An arginine at the end of a helix, just ahead of a glycine, is the landmark of this site on an acetyltransferase from Eubacteriales. The binder is a helical miniprotein of 66 residues. All the structures and binding effects described here come from computation, and none is a laboratory measurement.

The target sequence, which may be one domain of the protein: MENYVFQNANEKDLEAIRALYASAIGSPGCTWDEGYPDAECTRADWIRGDLFCMKTAEGEIVGAIAVDADEIVGKLPCWTKELQPGAELARLVVKATYQNQGIAKQLLQSGMKELAQRGYGSVHFLVSKTNERALRAYEPLGFENRGEWFGYEHDWLCYEKAL

The starting binder: SAEARRKAYESLQSVLREARLELAGEDPERLERVIDKADEVMELYRAGKLEEGTRILEEAKEIYAQ

Backbone model:
């Protein structure tokens, strides 16, 4: 399997990461459109130090993941009180030509490792009920379904894992 | 402790956030120096060396304040 490097995104990486988000629009189960994730969202993730990417040895960006700061999601009642504080992983994307190589799993595992090192007790994320690819990627990693939530015009499943 | 790690990372992220907001587009060379120093701090925190990393974070703050 090829070696990929997981790292914080540099400011120079933002354009390529936005291109990955744009390329995913219209994929089965994708909830994104031209208004989200937009340039302001990507830059805000970078400003917080919460935007990460996966690169080839030659420096090509093949995927990205973010730690989200959405207070509405963070305050949902379904998250386990004993595992707080928790952190949200969001905006996972893998370049189409690199899909089905385990990169999504590596991004999730590396993101969880980062959050554990930061001292969080749990990680959570929302998955659209229609996103079968994401559901298949998350369930083998030991995430637990904590319920459903309707928000941002979509039906979500709420997944949580203790760190 | 987990709380100590969270506070250390929050302090580092606060410095980086302010530097990125104020220096990006205005003083990119100083921003790069702040980021380089913060990367050193981050490596120390990942190694569990919170006190050493916090001392180096003061250097990043000094660069930012120049």
């Amino acid at each position: 399997m090829e070696n990929y490097v997981f790292q914080n995104a540099n400011e120079k990486d933002l354009e390529a990461i936005r291109a990955l988000y744009a390329s995913a629009i219209g994929s089965p189960g994708c909830t994104w459109d031209e208004g989200y994730p937009d340039a302001e969202c990507t830059r805000a993730d970078w400003i917080r130090g919460d935007l990460f990417c996966m690169k080839t040895a030659e420096g090509e960006i093949v995927g990205a993941i973010a730690v989200d700061a959405d207070e509405i999601v963070g305050k949902l009642p379904c998250w386990t009180k004993e595992l707080q504080p928790g952190a949200e992983l969001a905006r996972l994307v893998v370049k189409a030509t690199y899909q089905n190589q385990g990169i999504a799993k590596q991004l999730l595992q590396s993101g969880m490792k980062e959050l554990a090192q930061r001292g969080y007790g749990s990680v959570h994320f929302l998955v659209s009920k229609t996103n079968e690819r994401a559901l298949r990627a998350y369930e083998p990693l030991g995430f637990e379904n904590r319920g459903e939530w309707f928000g941002y015009e979509h039906d979500w499943l709420c997944y949580e894992k203790a760190l | 402790s987990a709380e100590a790690r969270r506070k250390a990372y929050e302090s580092l992220q606060s410095v980086l956030r302010e530097a990125r907001l104020e220096l990006a587009g205005e003083d990119p060379e100083r921003l790069e120096r702040v980021i380089d120093k913060a990367d050193e701090v981050m490596e120390l925190y990942r190694a569990g060396k919170l006190e050493e990393g916090t001392r180096i974070l003061e250097e990043a703050k000094e660069i930012y304040a120049q």

That arginine is the target's Arg118. The binder's first helix runs past it and Gly119 toward a second patch around the target's Trp46 and Ile47, while its second helix reaches the target's Glu114. Each mutant carries one edit to the binder and is compared with the parent, the best design so far.

What happens when Arg55, in the binder's third helix, goes to Ala? Predicted binding stays about the same, and the parent is kept. Neither the long, charged arginine nor the small alanine makes a lasting contact with the target, so the interface probably has nothing to lose here.

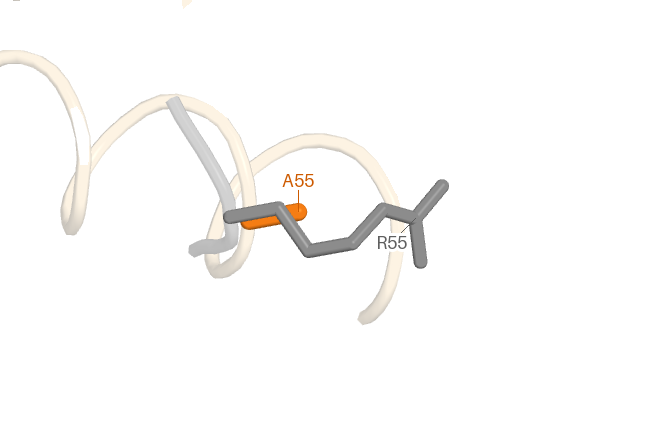
Arg55 to Ala, with no target residue near enough to draw; in the close-ups, old side chains are gray, new ones orange and target residues blue. These views use one predicted model apiece and draw its polar contacts as dashes; the text follows the consensus of the predictions, so the two can differ.

How does Arg5 to Tyr, early in the first helix, fare? It is predicted to diminish binding and is dropped. The arginine hydrogen-bonds to the backbone of the target's Gln117 and rests against Gly119, whereas the tyrosine mutant cannot be placed reliably. Helix ends expose backbone carbonyls, and a flexible arginine probably reaches them better than a stiff ring does.

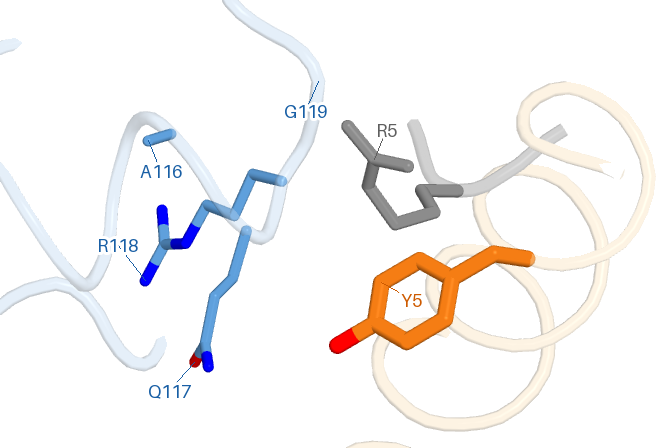
Arg5 to Tyr, with the target's Ala116, Gln117, Arg118 and Gly119.

One turn along, what does Tyr9 to Leu do? This edit is predicted to diminish binding, so Tyr9 stays. The tyrosine lies against the target's Gln117 and Arg118, and with leucine the modelled pose becomes uncertain. Those long target side chains may need a broad, flat partner, which leucine's short fork does not supply.

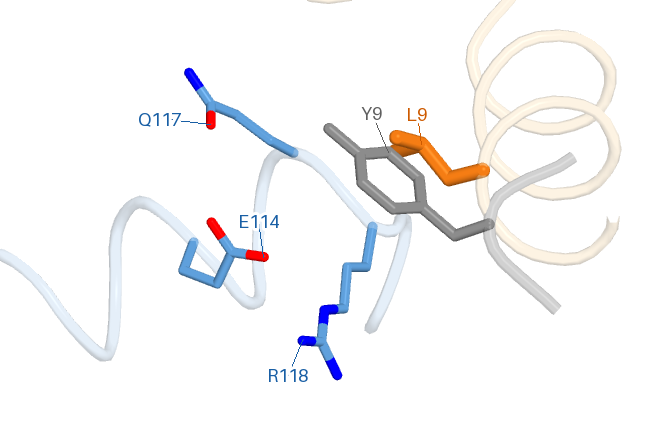
Tyr9 to Leu, beside the target's Glu114, Gln117 and Arg118.

And what of Tyr9 to Glu? Predicted binding is diminished, and the parent stands. Glutamate could in principle pair with the target's Arg118, but no dependable pose emerges. It gives up the ring that covers Gln117 and Arg118 and brings negative charge toward the target's Glu114, either of which could be responsible.

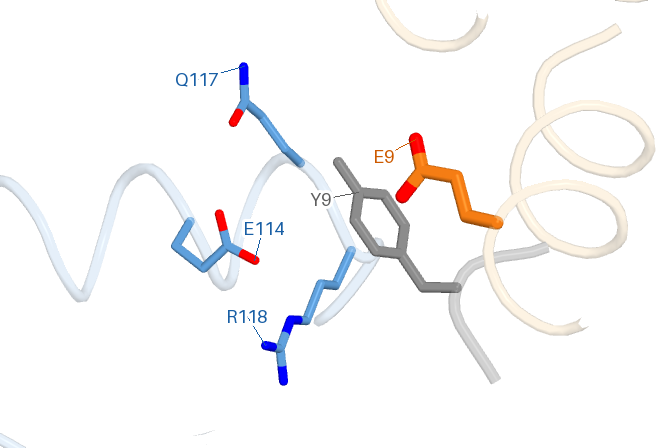
Tyr9 to Glu, shown with Glu114, Gln117 and Arg118 of the target.

What comes of Ala24 to Val, in the loop after the first helix? The edit is predicted to leave binding essentially unchanged and is not kept. Alanine only grazes the target's Glu11 and Arg43, and valine does the same. A little extra nonpolar bulk seems to find nothing to grip at this charged rim.

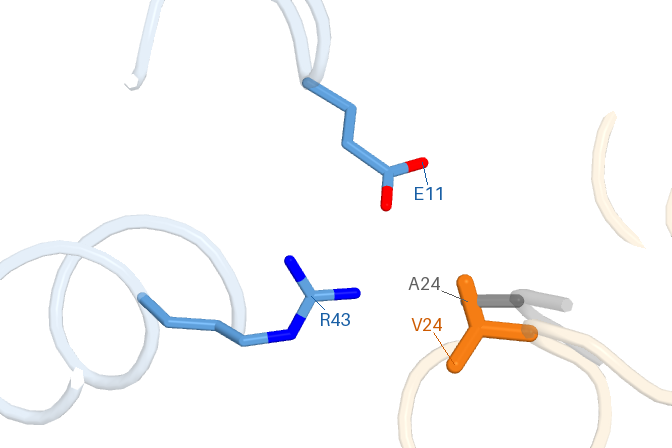
Ala24 to Val, near the target's Glu11 and Arg43.

Midway along the first helix, what is the effect of Gln13 to Leu? It is predicted to boost binding, and this mutant becomes the parent. Glutamine hydrogen-bonds to the target's Asp50 and the backbone of Arg48, while leucine merely brushes Arg48, Gly49 and Arg118. The contacts alone do not explain the gain. Perhaps those hydrogen bonds barely repay the cost of stripping water from glutamine, whereas leucine is easy to bury and sits well in a helix.

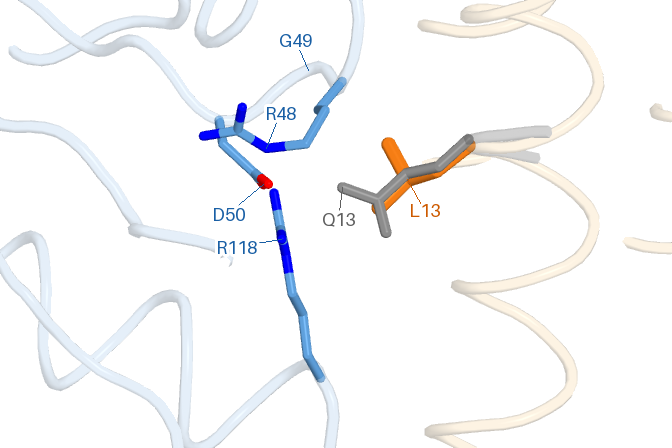
Gln13 to Leu, among the target's Arg48, Gly49, Asp50 and Arg118.

From this parent, where does Leu13 to Phe lead? The model predicts diminished binding, so leucine remains. Phenylalanine presses on the target's Gly49 and Arg118, which leucine only skims. More contact need not mean a better fit, and the rigid ring may be too bulky for the gap between the target's two patches.

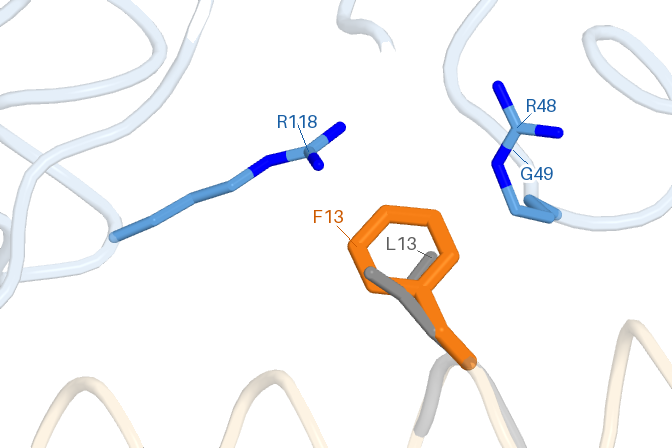
Leu13 to Phe, with the target's Arg48, Gly49 and Arg118.

What follows from Arg17 to Lys, further down the same helix? Little changes in predicted binding, and Arg17 is retained. Both residues lean on the target's Ile47. Each has a hydrocarbon stem beneath its positive tip, and that shared stem is probably what the isoleucine meets.

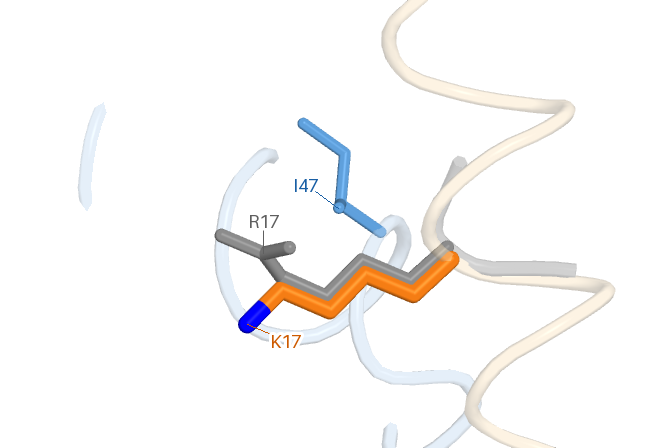
Arg17 to Lys, next to the target's Ile47.

Back in the loop, how does Ala24 to Glu turn out? It is predicted to diminish binding and is set aside. Alanine lightly touches the target's Glu11, Arg43 and Trp46. Glutamate forms a salt bridge with Arg43 but also comes close to the negative Glu11, and elsewhere the binder's Arg46 gains a hydrogen bond to the target's Asn8. The repulsion apparently outweighs these gains, which would fit the tolerance of uncharged valine here.

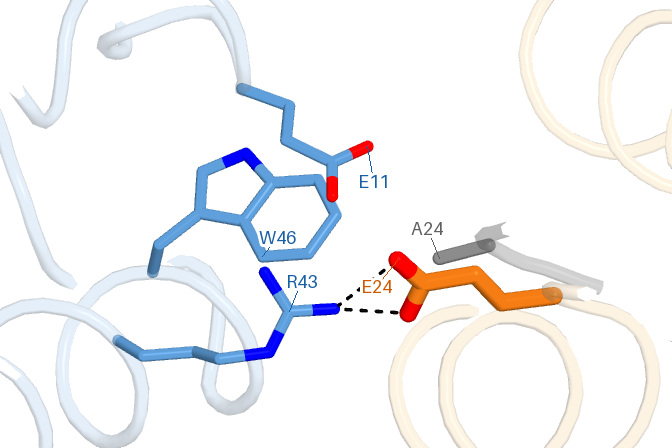
Ala24 to Glu, with Glu11, Arg43 and Trp46 of the target.

At the start of the first helix, what does Ala2 to Glu bring? Predicted binding is sharply diminished, and alanine stays. Alanine sits snugly against the target's Gly119, but glutamate hardly reaches it, and the binder's Arg6 loses its backbone-to-backbone hydrogen bond with the target's Arg118. Since glycine has no side chain, a helix can approach it very closely. A larger, charged residue probably prevents that approach.

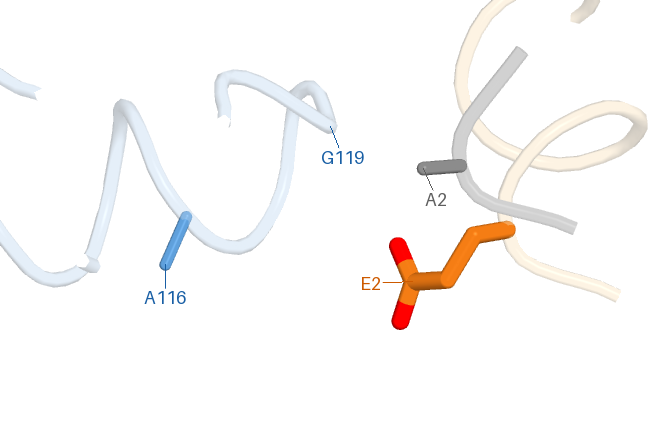
Ala2 to Glu, by the target's Ala116 and Gly119.

How does the design respond to Leu13 to Val? This edit is predicted to diminish binding greatly and is not adopted. Leucine's light contact with the target's Arg48, Gly49 and Arg118 gives way to a pose too uncertain to read. Valine is shorter and branches right beside the backbone, which suits helices less well, so being nonpolar appears insufficient here.

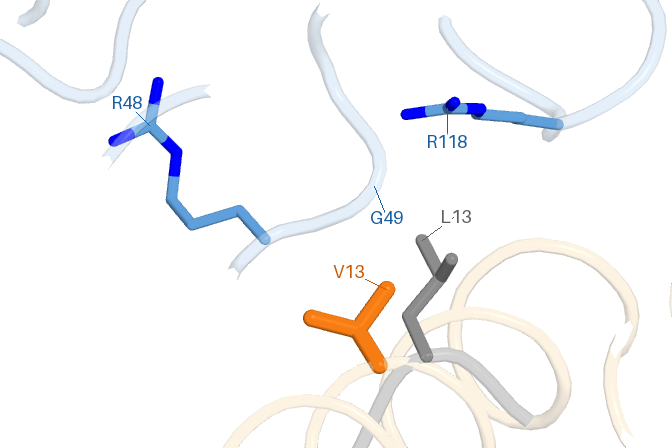
Leu13 to Val, alongside the target's Arg48, Gly49 and Arg118.

In the second helix, what does Met42 to Arg do? Binding is predicted to hold about level, and the parent is unchanged. Methionine and arginine each make only glancing contact with the target's Asn8. The position seems too peripheral for the added charge to matter.

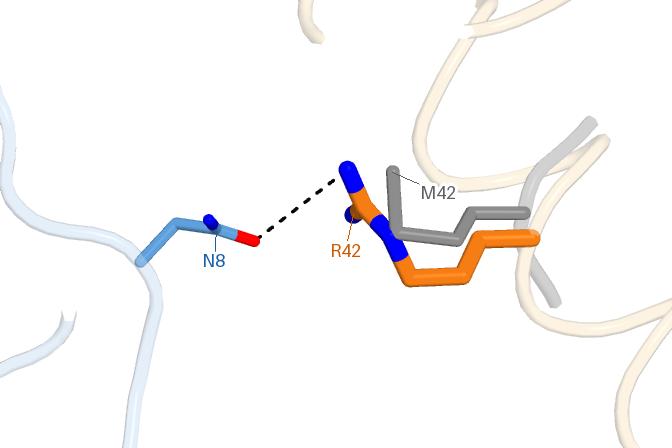
Met42 to Arg, near the target's Asn8.

Returning to the first helix, what is the result of Tyr9 to Trp? A boost in binding is predicted, and Trp9 joins Leu13 in the parent. Tyrosine lies on the target's Gln117 and Arg118, while tryptophan settles on Arg118. The binder's Arg5 also gains a hydrogen bond to the backbone of the target's Ala116, and the binder's Arg46 gains one to Asn8. A broad, electron-rich ring suits arginine's flat, positive end and may seat the whole binder better. That reading also fits the losses with leucine and glutamate, which have no ring.

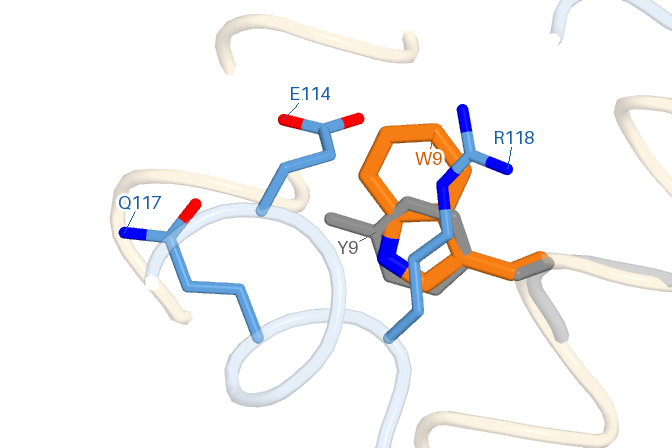
Tyr9 to Trp, with the target's Glu114, Gln117 and Arg118.

What about Ile35 to Asp, in the second helix? It is predicted to boost binding, so Asp35 is carried forward with Trp9 and Leu13. Isoleucine just brushes the target's Trp46, and aspartate has no persistent contact with the target. The contacts do not account for this gain. An effect on the binder's own surface or overall charge is possible, but that is conjecture.

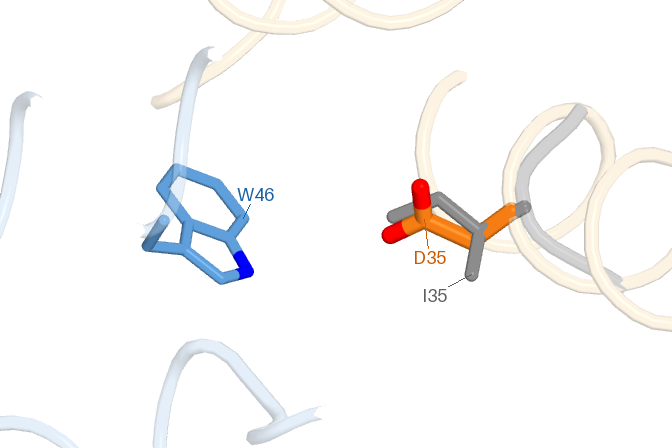
Ile35 to Asp, shown with the target's Trp46.

Late in the first helix, how does Leu21 to Met compare? The prediction shows no clear change in binding, and leucine is kept. Both side chains nestle against the target's Ile47. They are nonpolar and similar in size, and this exposed isoleucine seems to accept either shape.

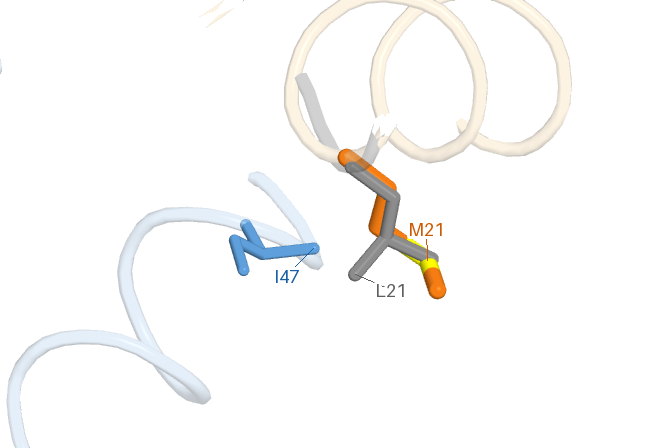
Leu21 to Met, beside the target's Ile47.

What does the prediction make of Leu13 to Pro? Binding is expected to be severely diminished, and the edit is discarded. In the current parent, leucine skims the target's Arg48, Gly49, Asp50 and Arg118, but the proline mutant has no trustworthy pose. Proline lacks the backbone hydrogen a helix needs, so it probably distorts the helix that carries most of the interface.

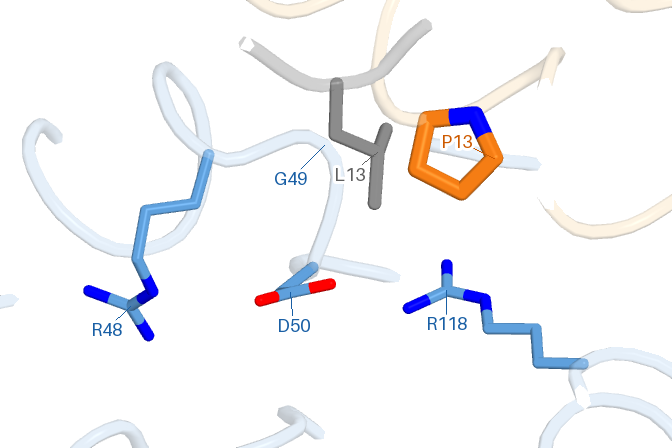
Leu13 to Pro, with the target's Arg48, Gly49, Asp50 and Arg118.

At the same position, how does Leu13 to Glu fare? It is predicted to diminish binding by a wide margin, leaving Leu13 in place. Where leucine touches lightly, glutamate forms a salt bridge with the target's Arg118 but sits near the like-charged Asp50. The binder's Arg6 picks up contacts with the target's Tyr120 and the backbone of Arg118, and Trp9 bonds to the backbone of Gln117. However, Arg6 loses Pro85 and its hydrogen bond to Gly119, and the binder's Arg5 also slips off that glycine. Repulsion and this disturbed grip probably cost more than the new contacts return.

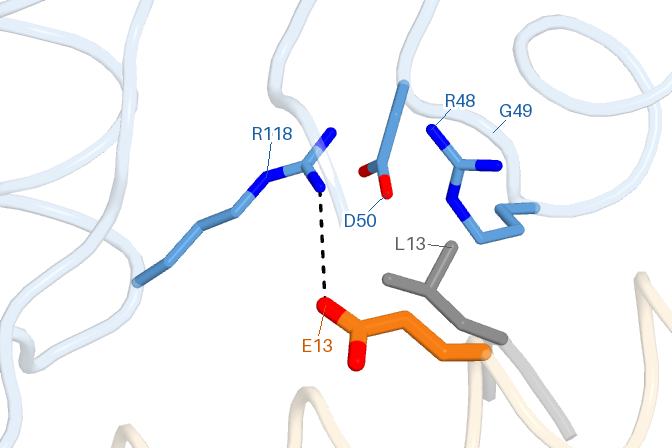
Leu13 to Glu, among Arg48, Gly49, Asp50 and Arg118 of the target.

What happens with Trp9 to Arg? A large drop in binding is predicted, so tryptophan stays. Instead of lying on the target's Arg118, the new arginine turns to Glu114 and Gln117, making a salt bridge with the first and a hydrogen bond with the second. The binder shifts: its Arg6 and Leu13 now press on Arg118, and its Arg17 bonds to the backbone of the target's Arg48. Meanwhile its Ala2 leaves Gly119, and its Arg5 loses the backbone of Ala116 and Gln117. Attractive local contacts seem unable to replace the ring and the seating it supports.

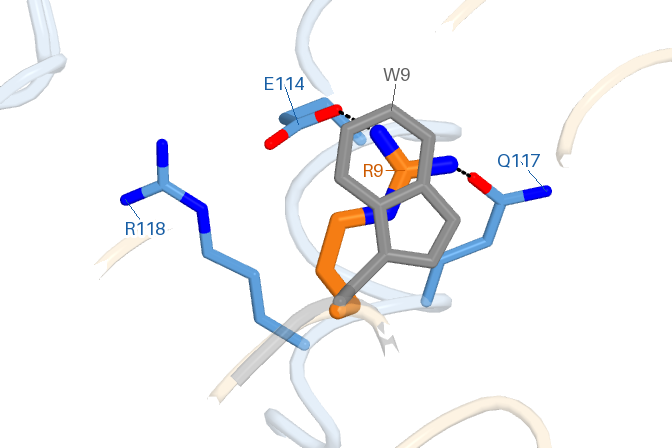
Trp9 to Arg, with the target's Glu114, Gln117 and Arg118 and the parent overlaid on the mutant's pose.

And what does Arg6 to Lys, in the first helix, do? The edit is predicted to diminish binding and is not kept. Arg6 rests on the target's Pro85 and Gly119, hydrogen-bonds to the backbone of Gly119, and makes a backbone-to-backbone bond with Arg118. Lysine only lies against Arg118 and Gly119. The binder's Trp9 gains contact with Glu114 and Gln117, and Leu13 with Arg118, but Ala2 comes off Gly119 and Arg5 loses its bonds to Ala116 and Gln117. As the charge is unchanged, arginine's reach and broad hydrogen-bonding tip probably make the difference.

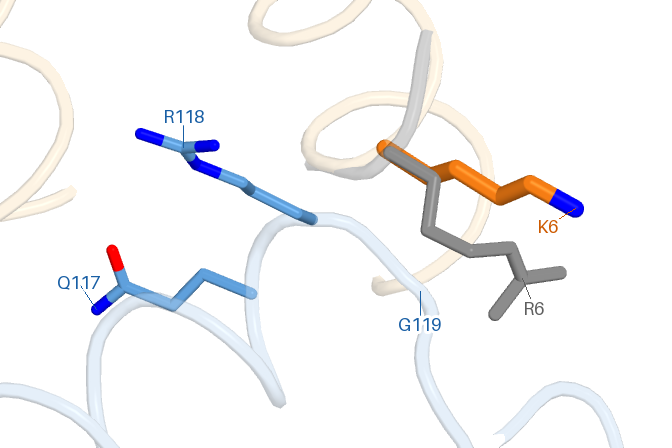
Arg6 to Lys, with the target's Gln117, Arg118 and Gly119 and the parent superimposed on the mutant's pose.

The best design overall combines Gln13 to Leu, Tyr9 to Trp and Ile35 to Asp. It is predicted to bind far better than the starting binder, and its interface is modelled with confidence.

Its sequence: SAEARRKAWESLLSVLREARLELAGEDPERLERVDDKADEVMELYRAGKLEEGTRILEEAKEIYAQ

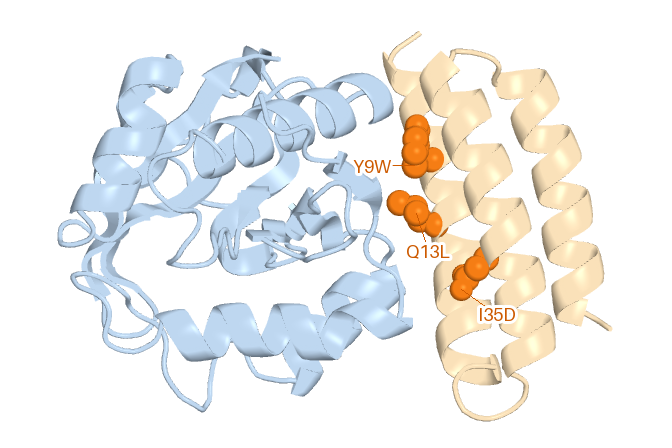
The whole final complex, with the target pale blue, the binder pale orange and side chains that differ from the start as orange spheres.

For this target, the predictions favor a binder that sits closely over the helix end from Ala116 to Gly119. That calls for a small residue at binder position 2, arginines at 5 and 6 to hydrogen-bond to the target's backbone, and an aromatic ring at 9 against Arg118, with tryptophan the best tried. At binder position 13 they favor leucine, which is uncharged, moderate in size and comfortable in a helix.

The target's Ile47 appears to want hydrocarbon, supplied by arginine or lysine at binder position 17 and leucine or methionine at 21. The binder's Arg20 lies on the target's Trp46 and Ile47 and bonds to the Trp46 backbone, while the binder's Arg46 pairs with Glu114 and touches Asn8 and Gln117, though neither arginine was varied. Aspartate is favored at binder position 35 for reasons that remain unclear, and positions 42 and 55 tolerate the edits tried.

The predictions argue against glutamate at binder position 2, losing the ring at 9, and phenylalanine, valine or proline at 13. They also argue against a salt bridge that puts an acid beside the target's Glu11 or Asp50, and against new contacts that come at the expense of the close fit around Gly119.